Substitutions in a nanobody designed against a ribosomal protein L7/L12 domain

The starting design is a 122-residue nanobody that sits against the C-terminal domain of ribosomal protein L7/L12 from Tistrella, using all three CDRs and part of its framework. Every structure and binding effect described here is computed, and none is measured. Residues are numbered sequentially along each chain, not by an antibody scheme.

Target sequence: MPMIPHHDATTRGLICPTCGWSVVSTALPAVLTDDRPWRLFAAGFPTTDRDRLKALAEVRGSNLVEAAKLVRAMGTGPDTLVFEGRASELVQRMARLRAAGITVATDPGFPHDTPAALAAARRVRVAL

Starting design: QVQLQESGGGLVQAGGSLRLSCAASGNISSDNIMGWYRQAPGKEREFVASITSEGYTYYADSVKGRFTISRDNAKNTVYLQMNSLKPEDTAVYYCAVDQWYRGGGGRREVYWGQGTQVTVSS

Backbone model:
């Protein structure tokens, strides 16, 4: 559900009409407005590591068989493209892979690799 | 194999301008990012600006509004227009090409130039 404008005598902002969450008269966090394509690269790992394989499959939106095929082609450094998208999507996928113990890298100059950007990206998940 | 040839560095007074160029040659992927990094004495190399082959740009906060990155895809050349230069911009500036190939485990390759000195006097 998109945020909508809200005004009263003292405030201007956005409100989520479904959950009641609001943002008052401040710029959105940069991670939420950065729509340029960013790239996420990952390092390989043994295909017998089920937790890492599940994480990779989830990030890619694939099944475990396809994820295993990719892992067999991966090198030891974080040099294989596994996701491309906007910043808010990338930070969440980056966190998922790291939590599984997968080494990752992003495009040079990616500015949103911070706990605050991750928290912001998680808060504004839109109801489907 | 990719080779990078940087040019345009030099000495300039504070408030002045310089334009850096970097020509890339060799096996350049259609999927790439060209960019500029800098390293001052005793400091780590830091990101300055980048531009993708599609034309998307990004800037470090310290240079935003003062520096402009652009590219000529036909010449595989990236430019950095540096305006309103400050003494803190003094560094060796490095060009980089970061490229990958789509499909089948596409591998990232990173190539660096030799660097060009930029010195901003007060």
């Amino acid at each position: 559900m998109p945020m909508i404008p809200h005004h009263d005598a003292t405030t201007r902002g956005l409100i989520c009409p479904t959950c009641g969450w609001s943002v008052v008269s401040t710029a959105l966090p940069a991670v939420l407005t950065d729509d340029r394509p960013w790239r996420l690269f990952a390092a390989g790992f043994p295909t017998t590591d089920r937790d890492r394989l599940k994480a990779l499959a989830e990030v890619r939106g694939s099944n475990l068989v396809e994820a295993a095929k990719l892992v067999r082609a991966m090198g030891t450094g974080p040099d294989t493209l596994v996701f491309e998208g906007r910043a808010s999507e990338l930070v969440q996928r980056m966190a998922r892979l790291r939590a599984a113990g997968i080494t990752v890298a992003t495009d040079p100059g990616f500015p949103h690799d911070t706990p605050a950007a991750l928290a912001a990206a998680r808060r504004v998940r839109v109801a489907l | 194999q990719v080779q990078l040839q940087e040019s345009g560095g030099g000495l300039v007074q504070a408030g002045g301008s310089l334009r850096l160029s970097c020509a890339a040659s060799g096996n350049i992927s259609s999927d790439n990012i060209m960019g500029w990094y800098r390293q001052a004495p005793g400091k780590e190399r830091e990101f300055v600006a980048s531009i993708t082959s599609e034309g998307y740009t990004y800037y470090a906060d310290s240079v935003k509004g003062r520096f402009t990155i652009s590219r000529d895809n036909a010449k595989n050349t990236v430019y950095l227009q540096m305006n309103s230069l400050k003494p803190e911009d003094t560094a060796v500036y490095y060009c980089a090409v970061d490229q990958w190939y789509r499909g089948g485990g596409g591998r990232r390759e990173v190539y660096w130039g030799q660097g060009t000195q930029v010195t901003v006097s007060s």

In CDR2, Y56 and Y58 lie against the target loop around R36, T57 hydrogen bonds to R36 through the backbone, and E54 forms a salt bridge with target R39. Binder I33, F47 and D98 gather around P108 in another target loop. CDR3 covers the target's strands: W100 rests on R39 and F41, R102 pairs with E84, and G106 and R108 make backbone hydrogen bonds to L81 and D79. This design is the current lead as the trials begin.

Trial 1 makes S50->V + R107->W, and the modelled interface deteriorates sharply. S50 in CDR2 only grazes target P108, while R107 in CDR3 hydrogen bonds to the backbone of target A73 and lies against M74 and D79. Tryptophan may be unable to copy arginine's flexible reach, but the variant has no reliable pose, and neither substitution can be singled out.

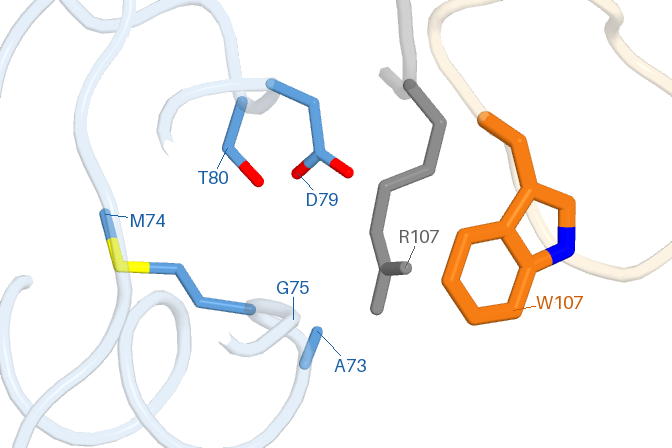
R107->W laid onto the earlier pose near target A73, M74 and D79, with the old side chain gray, the new one orange and target residues blue. These views use one predicted model apiece and draw its polar contacts as dashes; a bond that most other predictions lack is treated as absent in the text.

Trial 2 is D98->K, and its predicted effect is strongly negative. The CDR3 aspartate sits against target P108, and lysine reverses its charge and adds length. With no dependable placement for the variant, the contacts do not explain the loss.

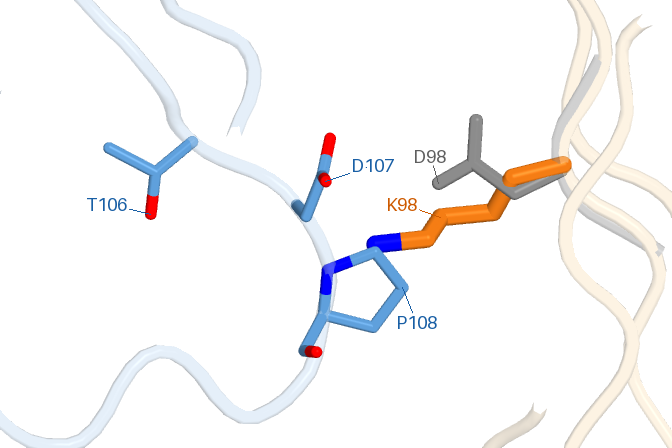
D98->K laid onto the earlier pose beside target T106, D107 and P108.

With I33->Y + W100->E in trial 3, the modelled interface deteriorates greatly. I33 in CDR1 touches target D107 and P108, and W100 spreads its ring over target R39 and F41. Glutamate gives up that broad surface and tyrosine needs more room than isoleucine, so either could be why no convincing pose emerges.

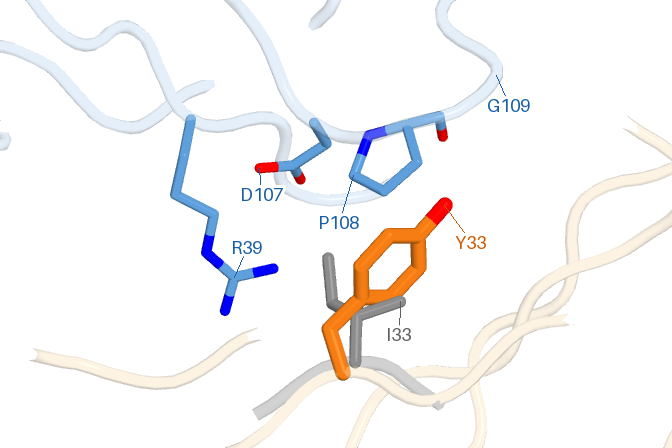
I33->Y laid onto the earlier pose near target R39, D107 and P108.

Trial 4 combines S50->A + R102->H, with a strongly negative predicted effect. Alanine removes a hydroxyl at the edge of target P108. Histidine, short and mostly neutral, is unlikely to keep the salt bridge from R102 to target E84. The variant cannot be placed with confidence, and the two effects are not separated.

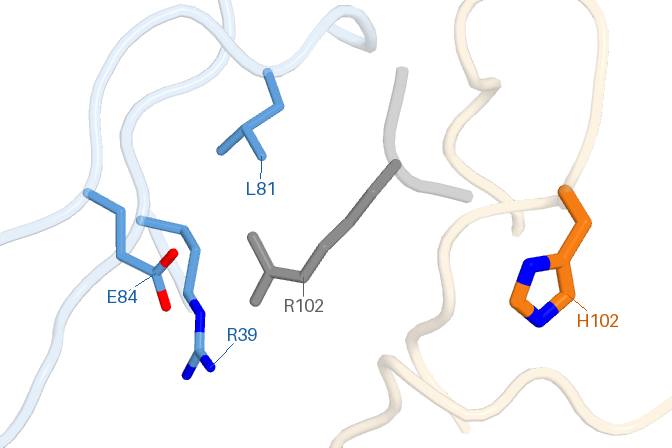
R102->H laid onto the earlier pose near target R39, L81 and E84.

In trial 5, I33->L + Y58->F, the modelled interface deteriorates. Y58 lies against target R36, W38, G109 and P111, and phenylalanine keeps its ring but drops the hydroxyl. Leucine moves the branch point of the side chain that meets target D107 and P108. Both changes are conservative, yet the pose becomes uncertain, and the cause could be either.

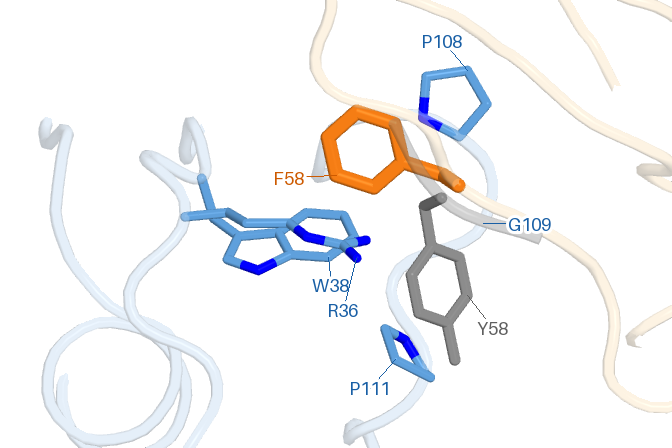
Y58->F with target R36, W38, P108, G109 and P111.

Trial 6 tests R102->Y alone, and the predicted effect is strongly negative. The arginine is close to the like charge of target R39 but pairs with target E84. Tyrosine gives up both the repulsion and the attraction, and no trustworthy pose results, suggesting that the salt bridge matters more.

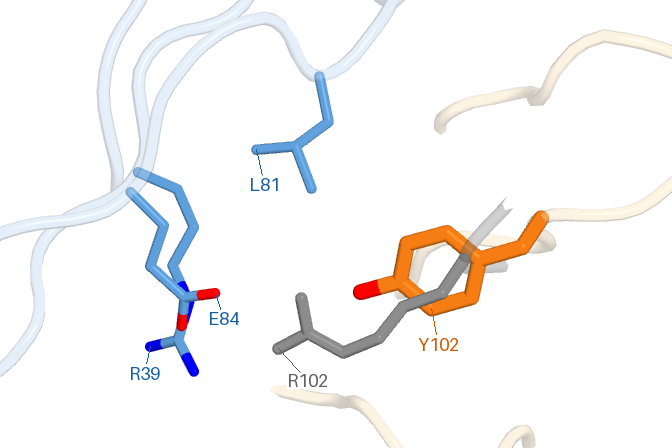
R102->Y laid onto the earlier pose near target R39, L81 and E84.

Trial 7 pairs E54->N + D98->K, and the modelled interface improves greatly. E54 bridges to target R39 but also sits near the like charge of target E84, whereas the neutral N54 makes no lasting contact. K98 trades the aspartate's contact with target P108 for packing and a salt bridge with target D107. Around them, binder Y37 gains a hydrogen bond to D107, and Y58 gains one to the backbone of target P37 while moving from P111 onto P108. Binder I33 loses D107, and F47 loses G109.

Since D98->K alone fares poorly in trial 2, its value depends on the change at binder position 54. Perhaps removing the repulsion with E84 lets the nanobody settle where lysine can reach D107, though E54->N is not tested alone. Both substitutions enter the current lead.

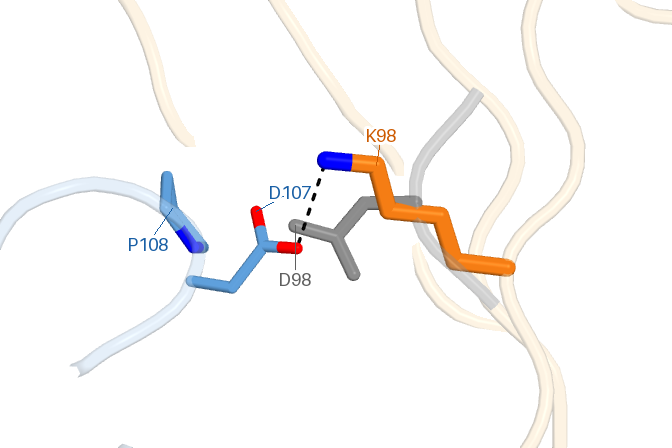
D98->K beside target D107 and P108.

Trial 8 introduces I33->D, and the predicted effect is positive. In the current lead the isoleucine only brushes target R39 and P108, while aspartate forms a salt bridge with R39. This plausibly gives R39 back the acidic partner it had in E54, now from CDR1. The hydrogen bond from binder Y37 to target D107 is lost, but the variant comes out ahead and becomes the current lead.

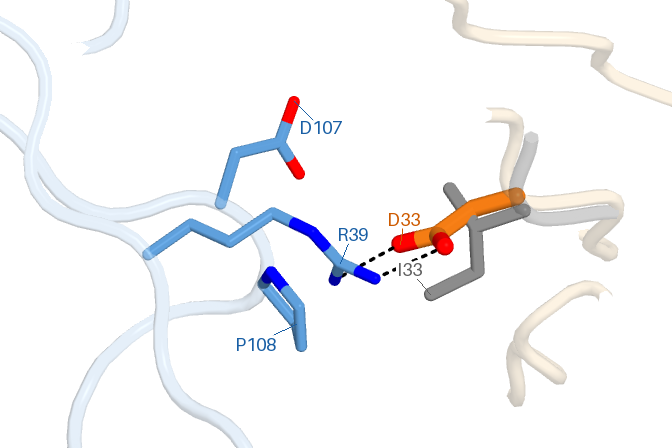
I33->D with target R39, D107 and P108.

For Y56->D in trial 9, the modelled interface deteriorates markedly. The tyrosine lies against target R36 and P37. Aspartate complements arginine's charge in principle, but the variant has no reliable pose, which suggests that this spot needs the ring's broad surface more than a negative charge.

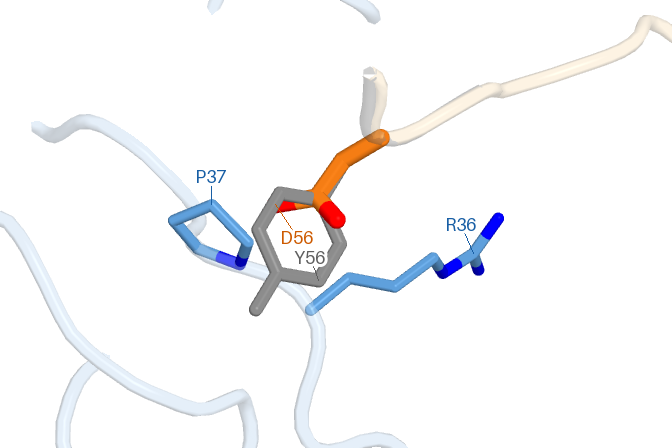
Y56->D laid onto the earlier pose beside target R36 and P37.

Trial 10 is Y58->H, and the predicted effect is strongly negative. Histidine still touches target W38 and P108, but loses tyrosine's packing on R36 and its hydrogen bond to the P37 backbone. Binder F47 also comes away from P108. The smaller ring appears too short to engage both target loops fully.

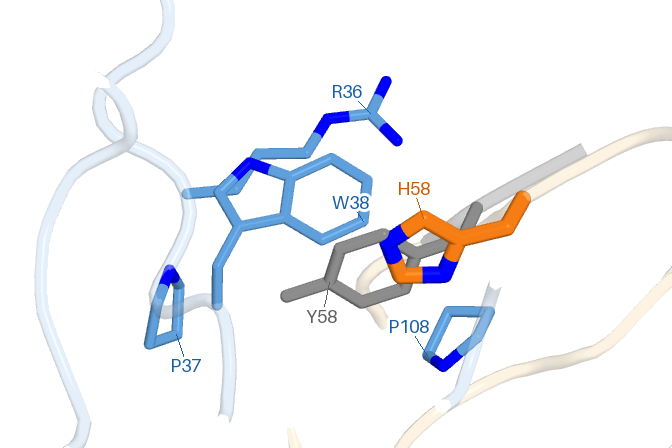
Y58->H among target R36, P37, W38 and P108.

Trial 11 tries Y58->R, and the modelled interface deteriorates severely, leaving no credible pose. Arginine has length and can donate hydrogen bonds, but it lacks the aromatic ring and would bring a positive charge near target R36. Together with the histidine result, this points to tyrosine's particular shape and chemistry.

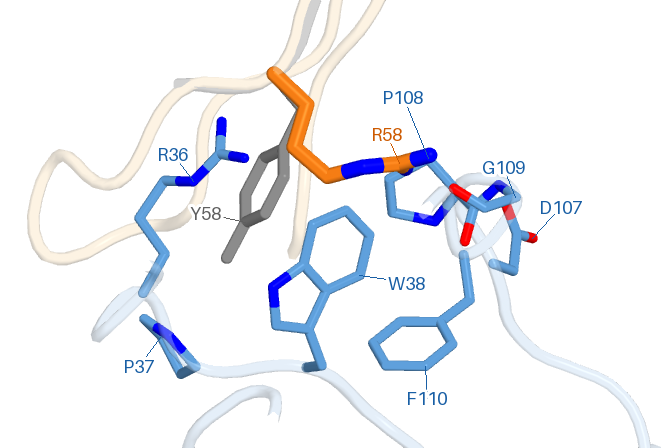
Y58->R laid onto the earlier pose near target R36, P37, W38 and P108.

With G106->V in trial 12, the predicted effect is about neutral. In the current lead this CDR3 glycine only skims target D79 and T80, and valine makes no persistent contact. The added side chain seems to have nothing to grip, and the substitution is not kept.

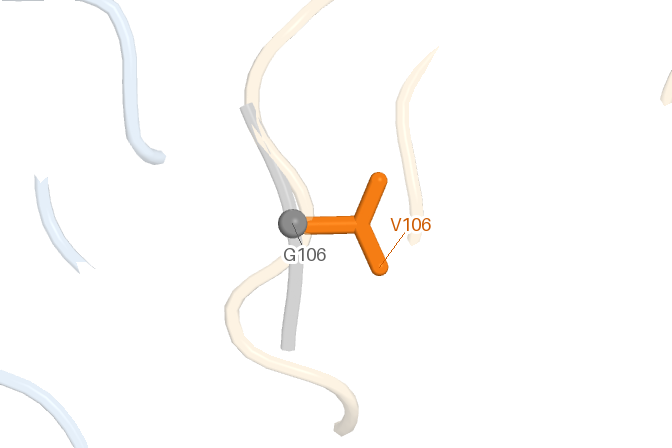
G106->V, with no target residue close enough to be drawn.

Trial 13 makes R107->H, and the modelled interface is essentially unchanged in quality. Arginine now lies against target G75 and D79. Histidine keeps D79, exchanges G75 for M74 and hydrogen bonds to T80. The trade looks even, implying that a positive charge is not essential here, and the current lead retains R107.

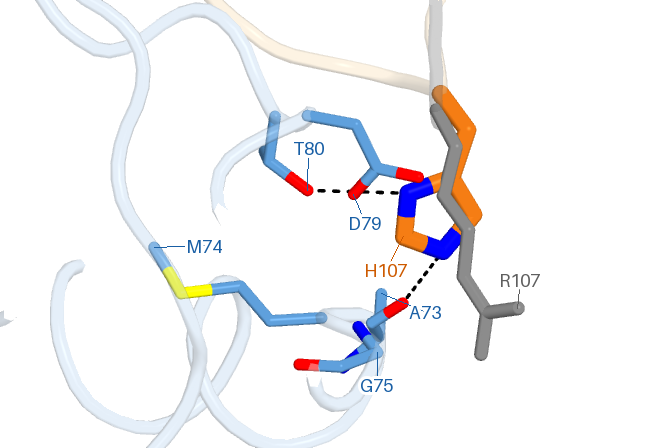
R107->H with target M74, G75, D79 and T80.

Trial 14 combines S50->W + G105->I, and the predicted effect is strongly negative. Tryptophan presses on target P108, which serine hardly reaches. Isoleucine makes no stable contact where the CDR3 glycine lightly touches target L70, and binder R108 loses its packing on target D79. Crowding by the tryptophan or stiffening of CDR3 could be responsible, but added contact with P108 does not make up for the cost.

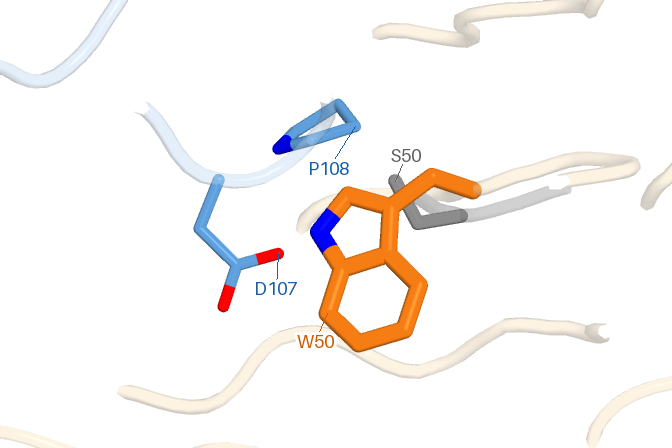
S50->W beside target D107 and P108.

Trial 15 applies R102->Y to the current lead, and the modelled interface deteriorates sharply. Here the arginine pairs with target E84 and no longer sits close to R39, so tyrosine has a salt bridge to lose and no repulsion to relieve. As in trial 6, the variant finds no dependable pose.

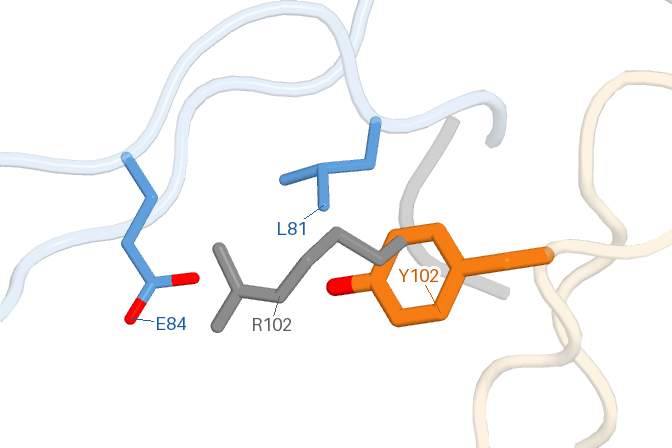
R102->Y laid onto the earlier pose near target L81 and E84.

The best design overall comes from trial 8 and carries I33->D + E54->N + D98->K. It is predicted to be far better than the start, although confidence in its modelled interface is only moderate.

Final design: QVQLQESGGGLVQAGGSLRLSCAASGNISSDNDMGWYRQAPGKEREFVASITSNGYTYYADSVKGRFTISRDNAKNTVYLQMNSLKPEDTAVYYCAVKQWYRGGGGRREVYWGQGTQVTVSS

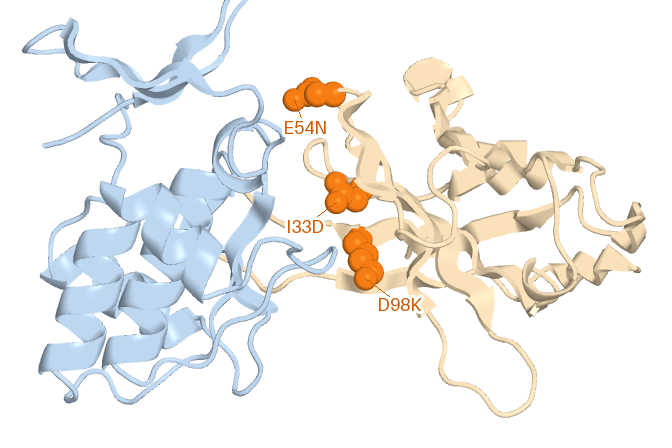
The whole final complex, with the target pale blue, the binder pale orange and the side chains that differ from the start as orange spheres.

Against this target, the predictions favor well-placed complementary charges alongside aromatic packing. On the binder, that means aspartate at 33 for target R39, arginine at 102 for target E84, and lysine at 98 for target D107, provided it comes with the neutral asparagine at 54. Binder R108 also pairs with D107 and holds the backbone of target D79. Tyrosines at binder 56 and 58 cover the target's R36 to W38 stretch, with Y58 also bonding to the P37 backbone and joining F47 on P108. W100 covers target R39, F41 and L81, though it is never varied alone.

Binder positions 106 and 107 tolerate valine and histidine respectively, without predicted gain. The predictions argue against replacing either tyrosine with the charged or smaller residues tried, removing the charge at 102, or installing K98 while E54 remains. Changes at binder position 50 warrant caution, since every variant carrying one fares badly, though always alongside another substitution.